Sequence edits in a nanobody against a pyruvoyl-dependent arginine decarboxylase

The target, pyruvoyl-dependent arginine decarboxylase from Methanobacteriales: MKVAITSGSSEGPTRLNAFDNALLEAGIGDVNLIKVSSILPHGTKIVELPPLEPGSMVNCVLSYKISDTPGDLISAAIAAATSDEFGCVVENSAVNRKPEDVREKAISMVRYMMSVRGLEINELIVEETNHVVEECGAAVSALIYLD

The starting nanobody: EVQLLESGGGLVQPGGSLRLSCAASGFTFSKYAMSWVRQAPGKGPEWVSGISGRGGYTYYADSVQGRFTISRDNSKNTLYLQMNSLRAEDTAVYYCARSPRNAILVYSRGSSFVSRGQGTLVTVSS

Backbone model:
Amino acid sequence: MKVAITSGSSEGPTRLNAFDNALLEAGIGDVNLIKVSSILPHGTKIVELPPLEPGSMVNCVLSYKISDTPGDLISAAIAAATSDEFGCVVENSAVNRKPEDVREKAISMVRYMMSVRGLEINELIVEETNHVVEECGAAVSALIYLD
Amino acid sequence: EVQLLESGGGLVQPGGSLRLSCAASGFTFSKYAMSWVRQAPGKGPEWVSGISGRGGYTYYADSVQGRFTISRDNSKNTLYLQMNSLRAEDTAVYYCARSPRNAILVYSRGSSFVSRGQGTLVTVSS
């Protein structure tokens, strides 16, 4: 399995438009996202996000936050851990929390999931994006299944 | 094309210090998290440290925590590793490596990221 991790943030005239614009910045705005839970198959490799064909059906783990309150700090994080067997991925998002705390919580969550399963971590990777809302903003982070 | 060029290695006594540099080109440096990875003679790659694209978040292997400092200067497209209190076990070829995006490598038992340079040799010996 190949996966990519990406993020984006943006403003828009409505909550939906801000979210769509954030997905476009992340390179996943022109596909149909299907949210899946939290498991990475055996042999998963993290690669750069390639161009995606518009309208394709794409499985993902999605972290996002939308706010139309000016001054809100919104944050979205994805953390993924691999092993010699299978791995885990989690999302975490917040409004008006320190982005470092949002990121560290995602790391803690995925470490716990690996520990419960008795999986020894090979790699742990995190992506976080944050945005201070001007009028109406969105922040997204996602793990995209490419195979 | 992505290019990464490490420099600053050399021979140093135990307890000494070195500063490694990595000059990056062929991509928007500030959008990518970066890592240092090392490989000792006859051993597999060992992840050393990682840093976010904007430099605000850093992570270290247990073996180097408190002795090494990763940093970056996005205006110069350069990644750094300050190595203090060097030990014989730090002897290795050191590589800088690029992450797929701003995805920060927090921990690794090896190296799996996309691009790395040719490396710079650090030898810690009396």
């Amino acid at each position: 399995m190949k996966v990519a991790i990406t993020s984006g943030s943006s403003e828009g005239p409505t909550r939906l438009n801000a979210f769509d614009n954030a997905l476009l910045e992340a390179g996943i705005g022109d596909v149909n996202l299907i949210k899946v839970s939290s498991i990475l198959p055996h042999g998963t490799k993290i690669v750069e996000l390639p161009p995606l064909e518009p309208g394709s059906m794409v499985n993902c783990v999605l972290s996002y936050k939308i706010s139309d309150t000016p001054g809100d700090l919104i944050s979205a994080a994805i953390a993924a851990a691999t092993s010699d067997e299978f791995g885990c991925v989690v999302e975490n998002s917040a409004v008006n929390r320190k982005p470092e705390d949002v990121r560290e919580k995602a790391i803690s969550m995925v470490r716990y999931m690996m520990s419960v399963r008795g999986l020894e971590i090979n790699e742990l990777i995190v992506e976080e994006t944050n945005h201070v809302v001007e009028e109406c903003g969105a922040a997204v982070s996602a793990l995209i299944y490419l195979d | 094309e992505v290019q990464l060029l490490e420099s600053g290695g050399g021979l140093v006594q135990p307890g000494g210090s070195l500063r490694l540099s990595c000059a990056a080109s062929g991509f928007t440096f500030s959008k990518y998290a970066m890592s240092w990875v090392r490989q000792a003679p006859g051993k597999g790659p060992e992840w050393v440290s990682g840093i976010s694209g904007r430099g605000g978040y850093t992570y270290y292997a247990d073996s180097v925590q408190g002795r090494f400092t990763i940093s970056r200067d996005n205006s110069k497209n350069t990644l750094y590793l300050q190595m203090n209190s060097l030990r014989a076990e730090d002897t290795a070829v050191y590589y800088c490596a690029r992450s797929p995006r701003n995805a920060i490598l927090v921990y690794s038992r090896g190296s799996s990221f996309v691009s790395r340079g040719q490396g710079t040799l650090v030898t810690v010996s009396s």

The site centred on a target strand, Asn122 to Glu128, flanked by a helix bearing Arg103, Glu104 and Ile107 and by loops bearing Glu48, Asp84 and Glu120. The binder's CDR3 paired with the strand through backbone hydrogen bonds, while CDR2 met the helix. Numbering is sequential along each chain and follows no antibody scheme. All structures and outcomes here were computed, not measured.

Step 1 made p.Asn102Asp + p.Arg109Pro in CDR3. Asn102 only grazed the strand, whereas Arg109 formed salt bridges with target Asp84 and Glu120 and hydrogen bonds with Ile121 and Asn122. The pair scored below the start and had no reliable pose. Proline lacks both the charge and a backbone NH, a plausible cost, though the aspartate may have contributed.

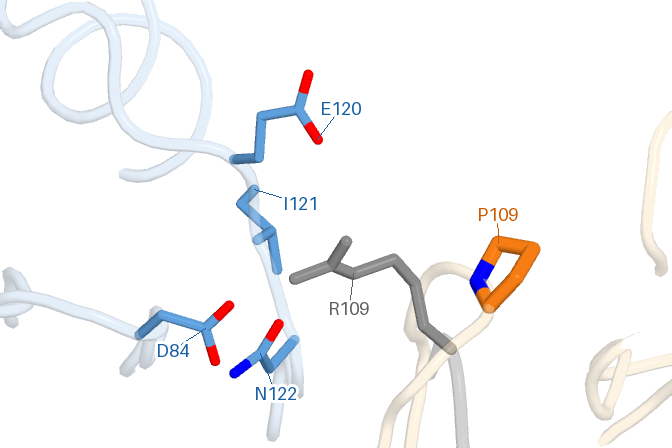
The p.Arg109Pro edit, with the old side chain gray, the new one orange, and target Asp84, Glu120, Ile121 and Asn122 blue. The close-ups each come from a single predicted structure, whose polar contacts are dashed; the discussion ignores those that don't recur across predictions.

Step 2 tried p.Pro100Lys + p.Ser108Arg. Pro100 rested against target Glu48, and Ser108 brushed Asn122 and Glu123. The variant was predicted to bind far worse. It could not be placed with confidence, so lost loop rigidity and crowding by arginine are only guesses.

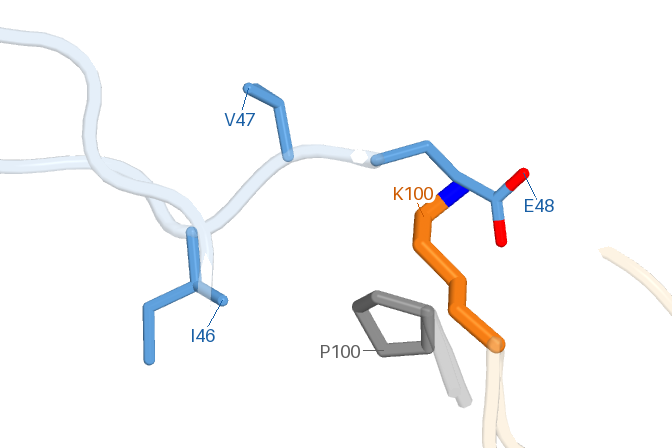
The p.Pro100Lys edit beside target Ile46, Val47 and Glu48.

Step 3 combined p.Tyr57Asp + p.Ser108Gly. Tyr57, in CDR2, lay against target Glu100 and Arg103, while Ser108 skimmed the strand. The pair was predicted to be harmless but was not kept. Asp57 gained a salt bridge to target Arg103, and CDR3 gained some contacts and lost others, so the effects may have cancelled.

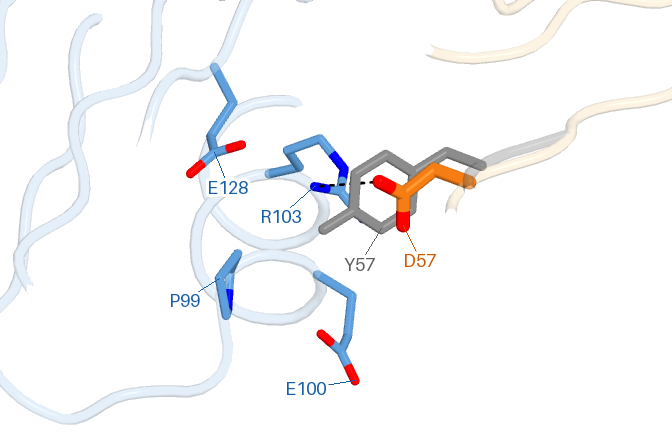
The p.Tyr57Asp edit with target Glu100, Arg103 and Glu128.

Step 4 was p.Ile104Tyr + p.Ser112Arg. The backbone of Ile104 paired with target Val126, and Ser112 hydrogen-bonded to Glu123. This scored far below the start, with no dependable pose. Either larger side chain might have disturbed the strand pairing.

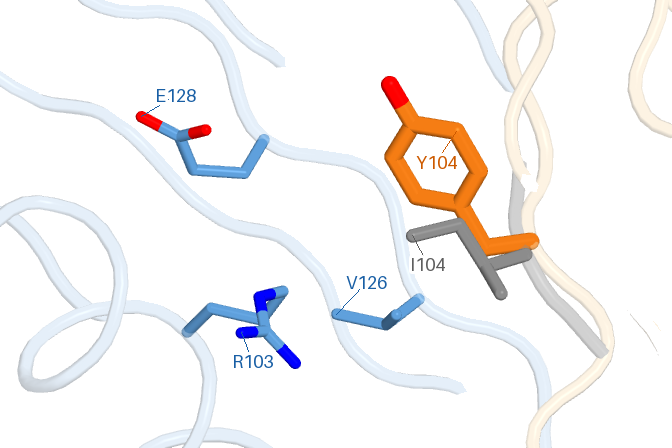
The p.Ile104Tyr edit with target Arg103, Val126 and Glu128.

Step 5 introduced p.Arg98Ala + p.Ser108His. Arg98 formed a salt bridge with target Glu48, and Ser108 sat lightly against Asn122 and Glu123. The edits were predicted to be very harmful, and the binding mode became uncertain. Alanine cannot make that bridge, and histidine may have been too bulky beside the strand.

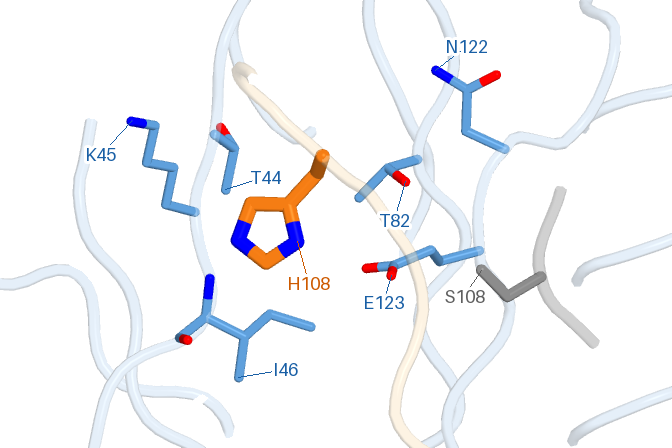
The p.Ser108His edit, overlaid on the earlier pose, near target Ile46, Asn122 and Glu123.

Step 6, p.Tyr57Phe, took the hydroxyl off the ring lying against target Glu100 and Arg103. It scored level with the start and was not kept. Phenylalanine held the same contacts, suggesting that the hydroxyl mattered little.

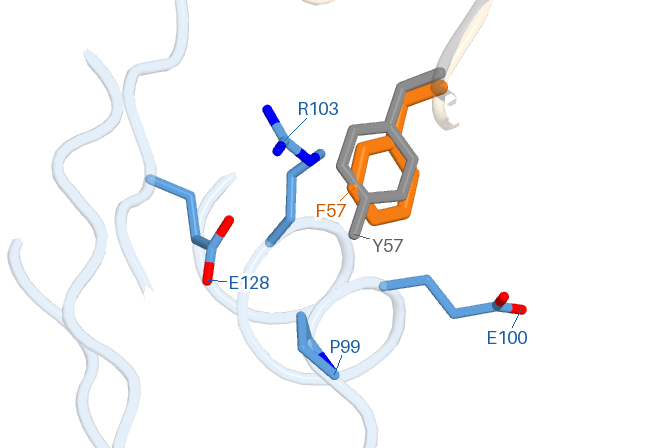
The p.Tyr57Phe edit with target Glu100 and Arg103.

Step 7 paired p.Leu105Gln + p.Arg109Phe. Leu105 leaned on target Glu123, and Arg109 bridged to Asp84 and Glu120. The pair was predicted to destabilize the complex greatly. No trustworthy pose emerged, but losing a positive charge beside acidic residues was probably part of the cost.

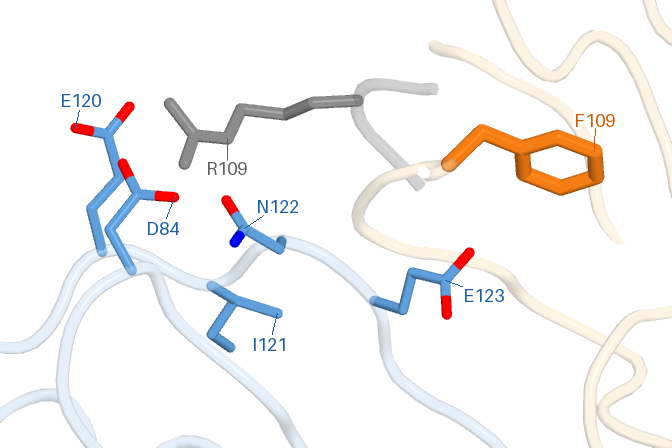
The p.Arg109Phe edit, overlaid on the earlier pose, with target Asp84, Glu120 and Asn122.

Step 8, p.Asn102His, replaced a residue in faint contact with target Val126 to Glu128. Predicted binding was about unchanged, and the edit was left behind. Histidine settled against target Glu127, apparently a contact of little value.

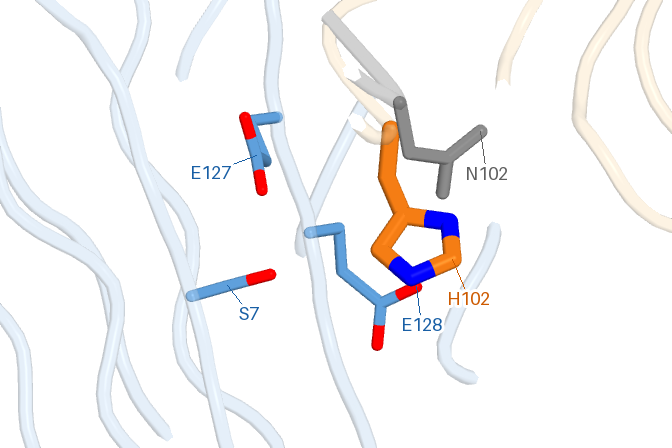
The p.Asn102His edit with target Ser7, Glu127 and Glu128.

Step 9 made p.Arg98Thr alone, changing the salt-bridge partner of target Glu48. It scored below the start, which remained the running best. Short, neutral threonine made no lasting target contact, supporting a useful role for that bridge.

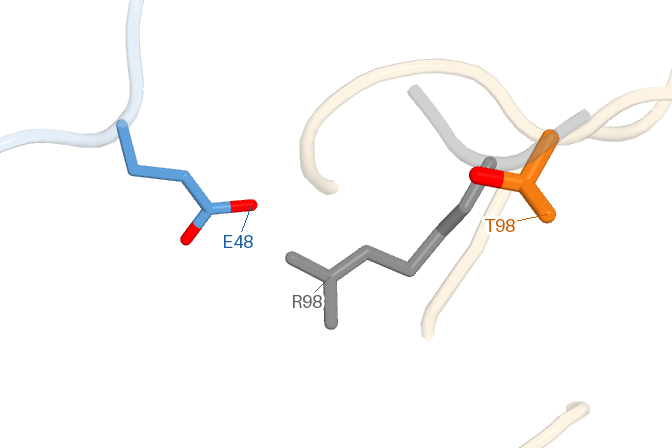
The p.Arg98Thr edit with target Glu48.

Step 10 was p.Tyr57Asp + p.Ser112Pro. Tyr57 contacted target Glu100 and Arg103, and Ser112 hydrogen-bonded to Glu123. The pair was predicted to be helpful and became the running best. Asp57 again bridged to target Arg103, while Pro112 gave up the hydrogen bond. Since Asp57 brought no net gain in step 3, proline may have helped by stiffening CDR3, but neither edit was tested alone.

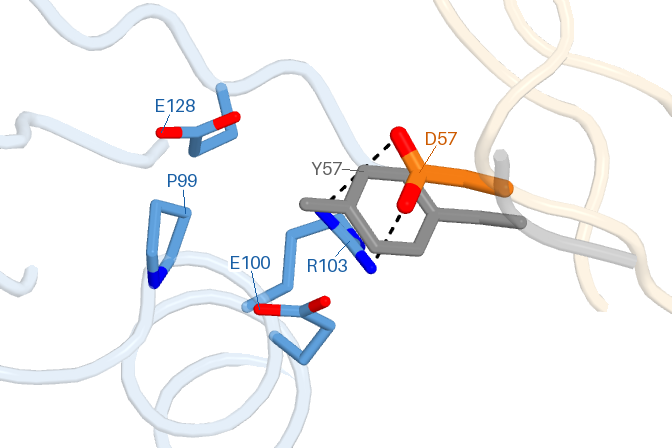
The p.Tyr57Asp edit among target Pro99, Glu100, Arg103 and Glu128.

Step 11 tried p.Ile104Val + p.Leu105Tyr. Ile104 lay against target Val126 and paired with its backbone, and Leu105 touched Glu123. The variant scored above the running best and replaced it. Valine preserved the Val126 contacts, while tyrosine reached across both Glu123 and Ile125. Broader coverage of the strand is a likely reason, although the edits were not separated.

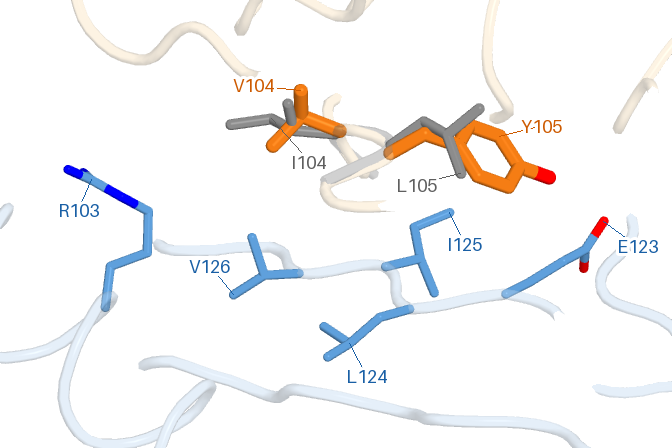
The p.Ile104Val + p.Leu105Tyr edits along target Glu123 to Val126.

Step 12, p.Asp57Tyr + p.Val104Ile, restored two starting residues. Asp57 had bridged to target Arg103, and Val104 had paired with Val126. The result was predicted to bind far worse and lacked a clear pose. The lost bridge may have mattered, but the start accommodated both residues, so the contacts do not explain so large a drop.

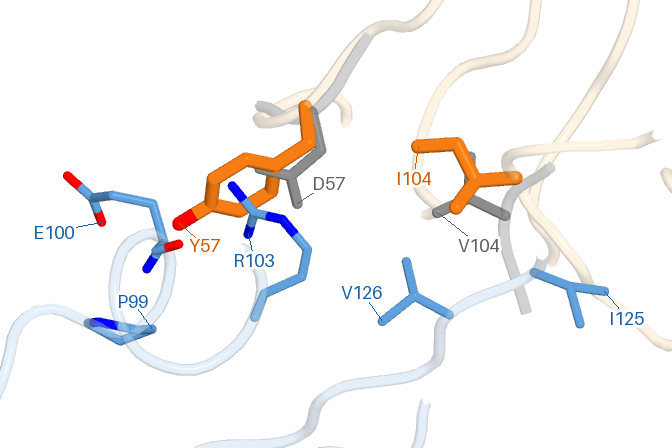
The p.Asp57Tyr + p.Val104Ile edits, overlaid on the earlier pose, with target Glu100, Arg103 and Val126.

Step 13 made p.Tyr59Thr + p.Tyr105Thr. Tyr59 hydrogen-bonded to target Arg103 and Glu104 and rested on Ile107, while Tyr105 covered Glu123 and Ile125. The pair was predicted to be harmful. Thr59 lost steady contact with the helix and Thr105 only skimmed the strand, probably because threonine lacks a ring's reach.

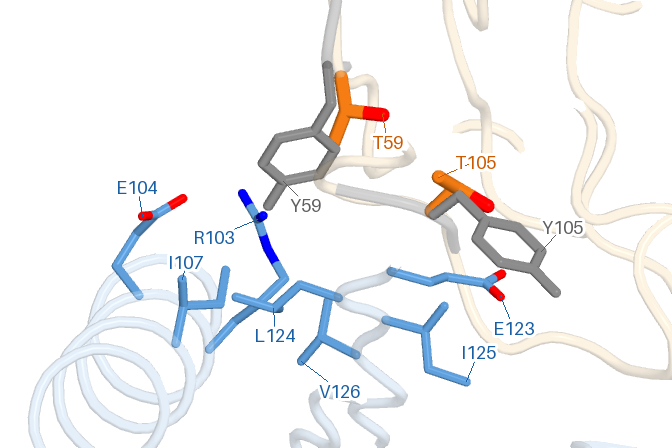
The p.Tyr59Thr + p.Tyr105Thr edits with target Arg103, Glu104, Ile107, Glu123 and Ile125.

Step 14, p.Arg101Gly, removed a side chain that brushed target Ile5 to Ser7, Glu25, Ala26 and Glu127. It was predicted to stabilize the complex and was carried forward. Glycine held no steady contact itself, but binder Tyr32 now met target Glu48, and binder Pro100 met Ile46, while binder Val104 eased off Val126. Glycine may have let the loop settle differently.

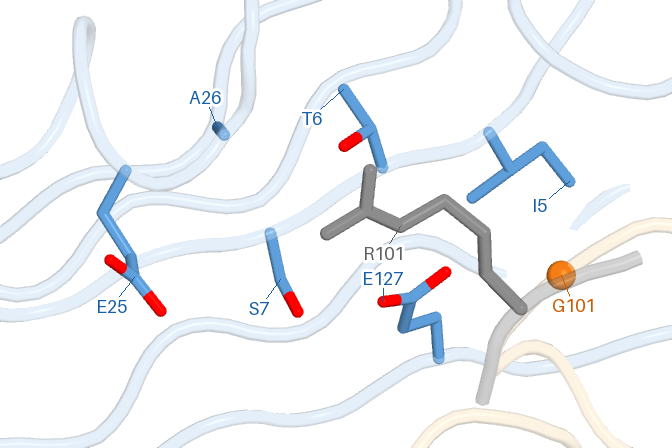
The p.Arg101Gly edit with target Ile5 to Ser7, Glu25, Ala26 and Glu127.

Step 15 combined p.Val104Leu + p.Ser111Gly. Val104 by then held target Val126 only through the backbone, and Ser111 had no regular partner. The pair was predicted to bind better and became the running best. Leucine restored packing against Val126 and binder Tyr59 leaned on target Glu104, although binder Ala103 lost its contacts. The longer side chain may have fitted better, or Gly111, still off the target, may have relaxed the loop.

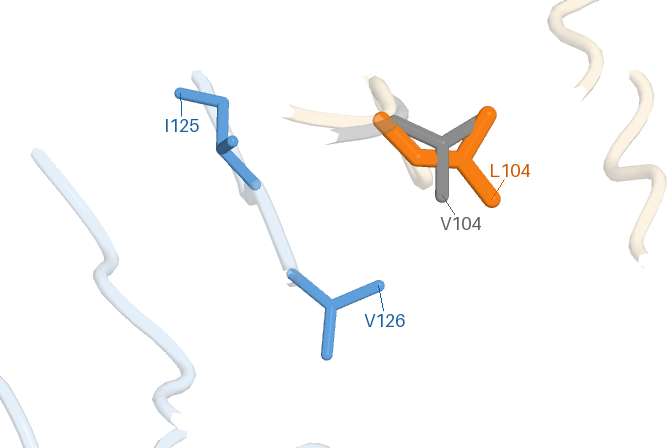
The p.Val104Leu edit with target Ile125 and Val126.

Step 16 tested p.Arg109Pro alone. Arg109 bridged to target Glu120 and hydrogen-bonded to Asn122, including backbone to backbone. The variant scored below the running best. Proline kept only a glancing contact with Asn122, and a new hydrogen bond from binder Ser108 to target Glu123 apparently did not compensate.

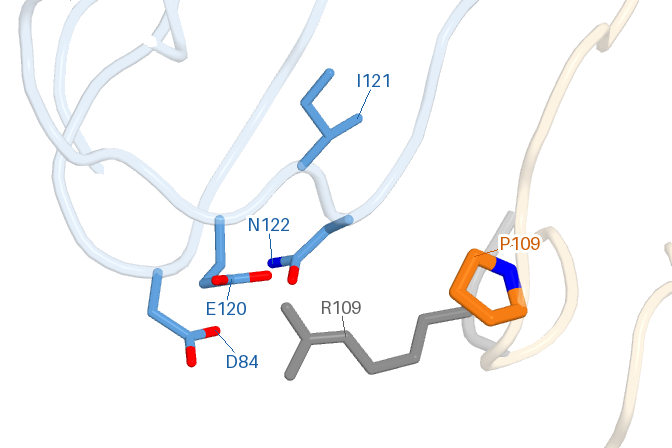
The p.Arg109Pro edit with target Asp84, Glu120 and Asn122.

Step 17, p.Arg109Tyr, replaced the same partner of target Glu120 and Asn122. It was predicted to bind worse. Tyrosine retained the backbone bond and packing with Asn122 but lost the salt bridge, pointing to charge as the missing feature.

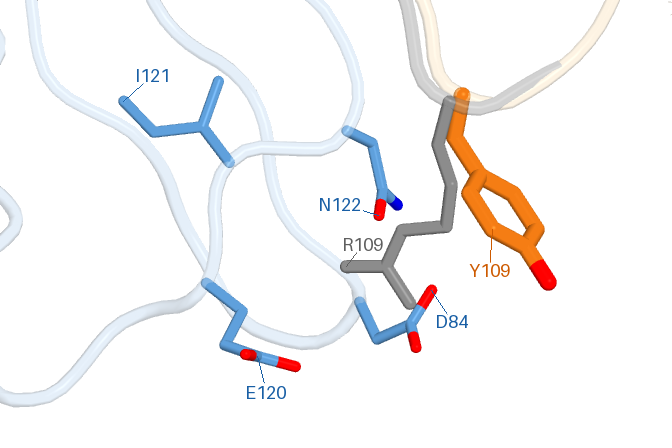
The p.Arg109Tyr edit with target Asp84, Glu120 and Asn122.

Step 18 made p.Arg109Lys, again at the contact with target Glu120 and Asn122. It was predicted to be harmless, and arginine stayed. Lysine kept the salt bridge and backbone pairing without the additional hydrogen bond to Asn122. Taken with proline and tyrosine, this suggests that positive charge mattered more than arginine's particular shape.

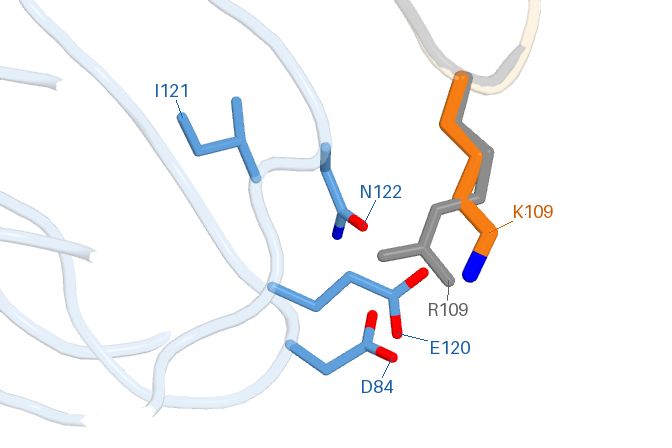
The p.Arg109Lys edit with target Asp84, Glu120 and Asn122.

The overall best came from step 15 and carried p.Tyr57Asp + p.Arg101Gly + p.Ile104Leu + p.Leu105Tyr + p.Ser111Gly + p.Ser112Pro. It scored far above the start, with a confidently modelled interface.

Its sequence: EVQLLESGGGLVQPGGSLRLSCAASGFTFSKYAMSWVRQAPGKGPEWVSGISGRGGDTYYADSVQGRFTISRDNSKNTLYLQMNSLRAEDTAVYYCARSPGNALYVYSRGGPFVSRGQGTLVTVSS

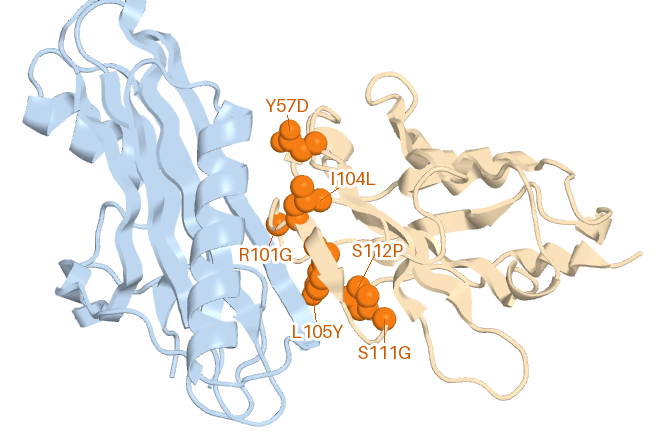
The whole final complex, with the target pale blue, the binder pale orange and side chains that differ from the start as orange spheres.

Against this target, the predictions favor a CDR3 whose backbone pairs with the exposed strand: binder Leu104 with target Val126, Val106 and Tyr107 with target Leu124, and Arg109 with target Asn122. The best designs covered that strand with an aliphatic side chain at binder position 104 and tyrosine at 105. Positive charges are favored on either side, with arginine at 98 for target Glu48 and arginine or lysine at 109 for target Glu120. Binder Tyr32 and Pro100 added contact around Glu48. At the helix, binder Asp57 paired with target Arg103, despite lying near the like-charged Glu128, and binder Tyr59 supplied hydrogen bonds and packing.

The predictions also favor glycine at 101, while Gly111 and Pro112 appeared only within helpful pairs. They argue against neutral replacements at 98 or 109. With less certainty, because the edits came in pairs, they also disfavor bulky residues at 108 and shrinking the tyrosines at 59 and 105.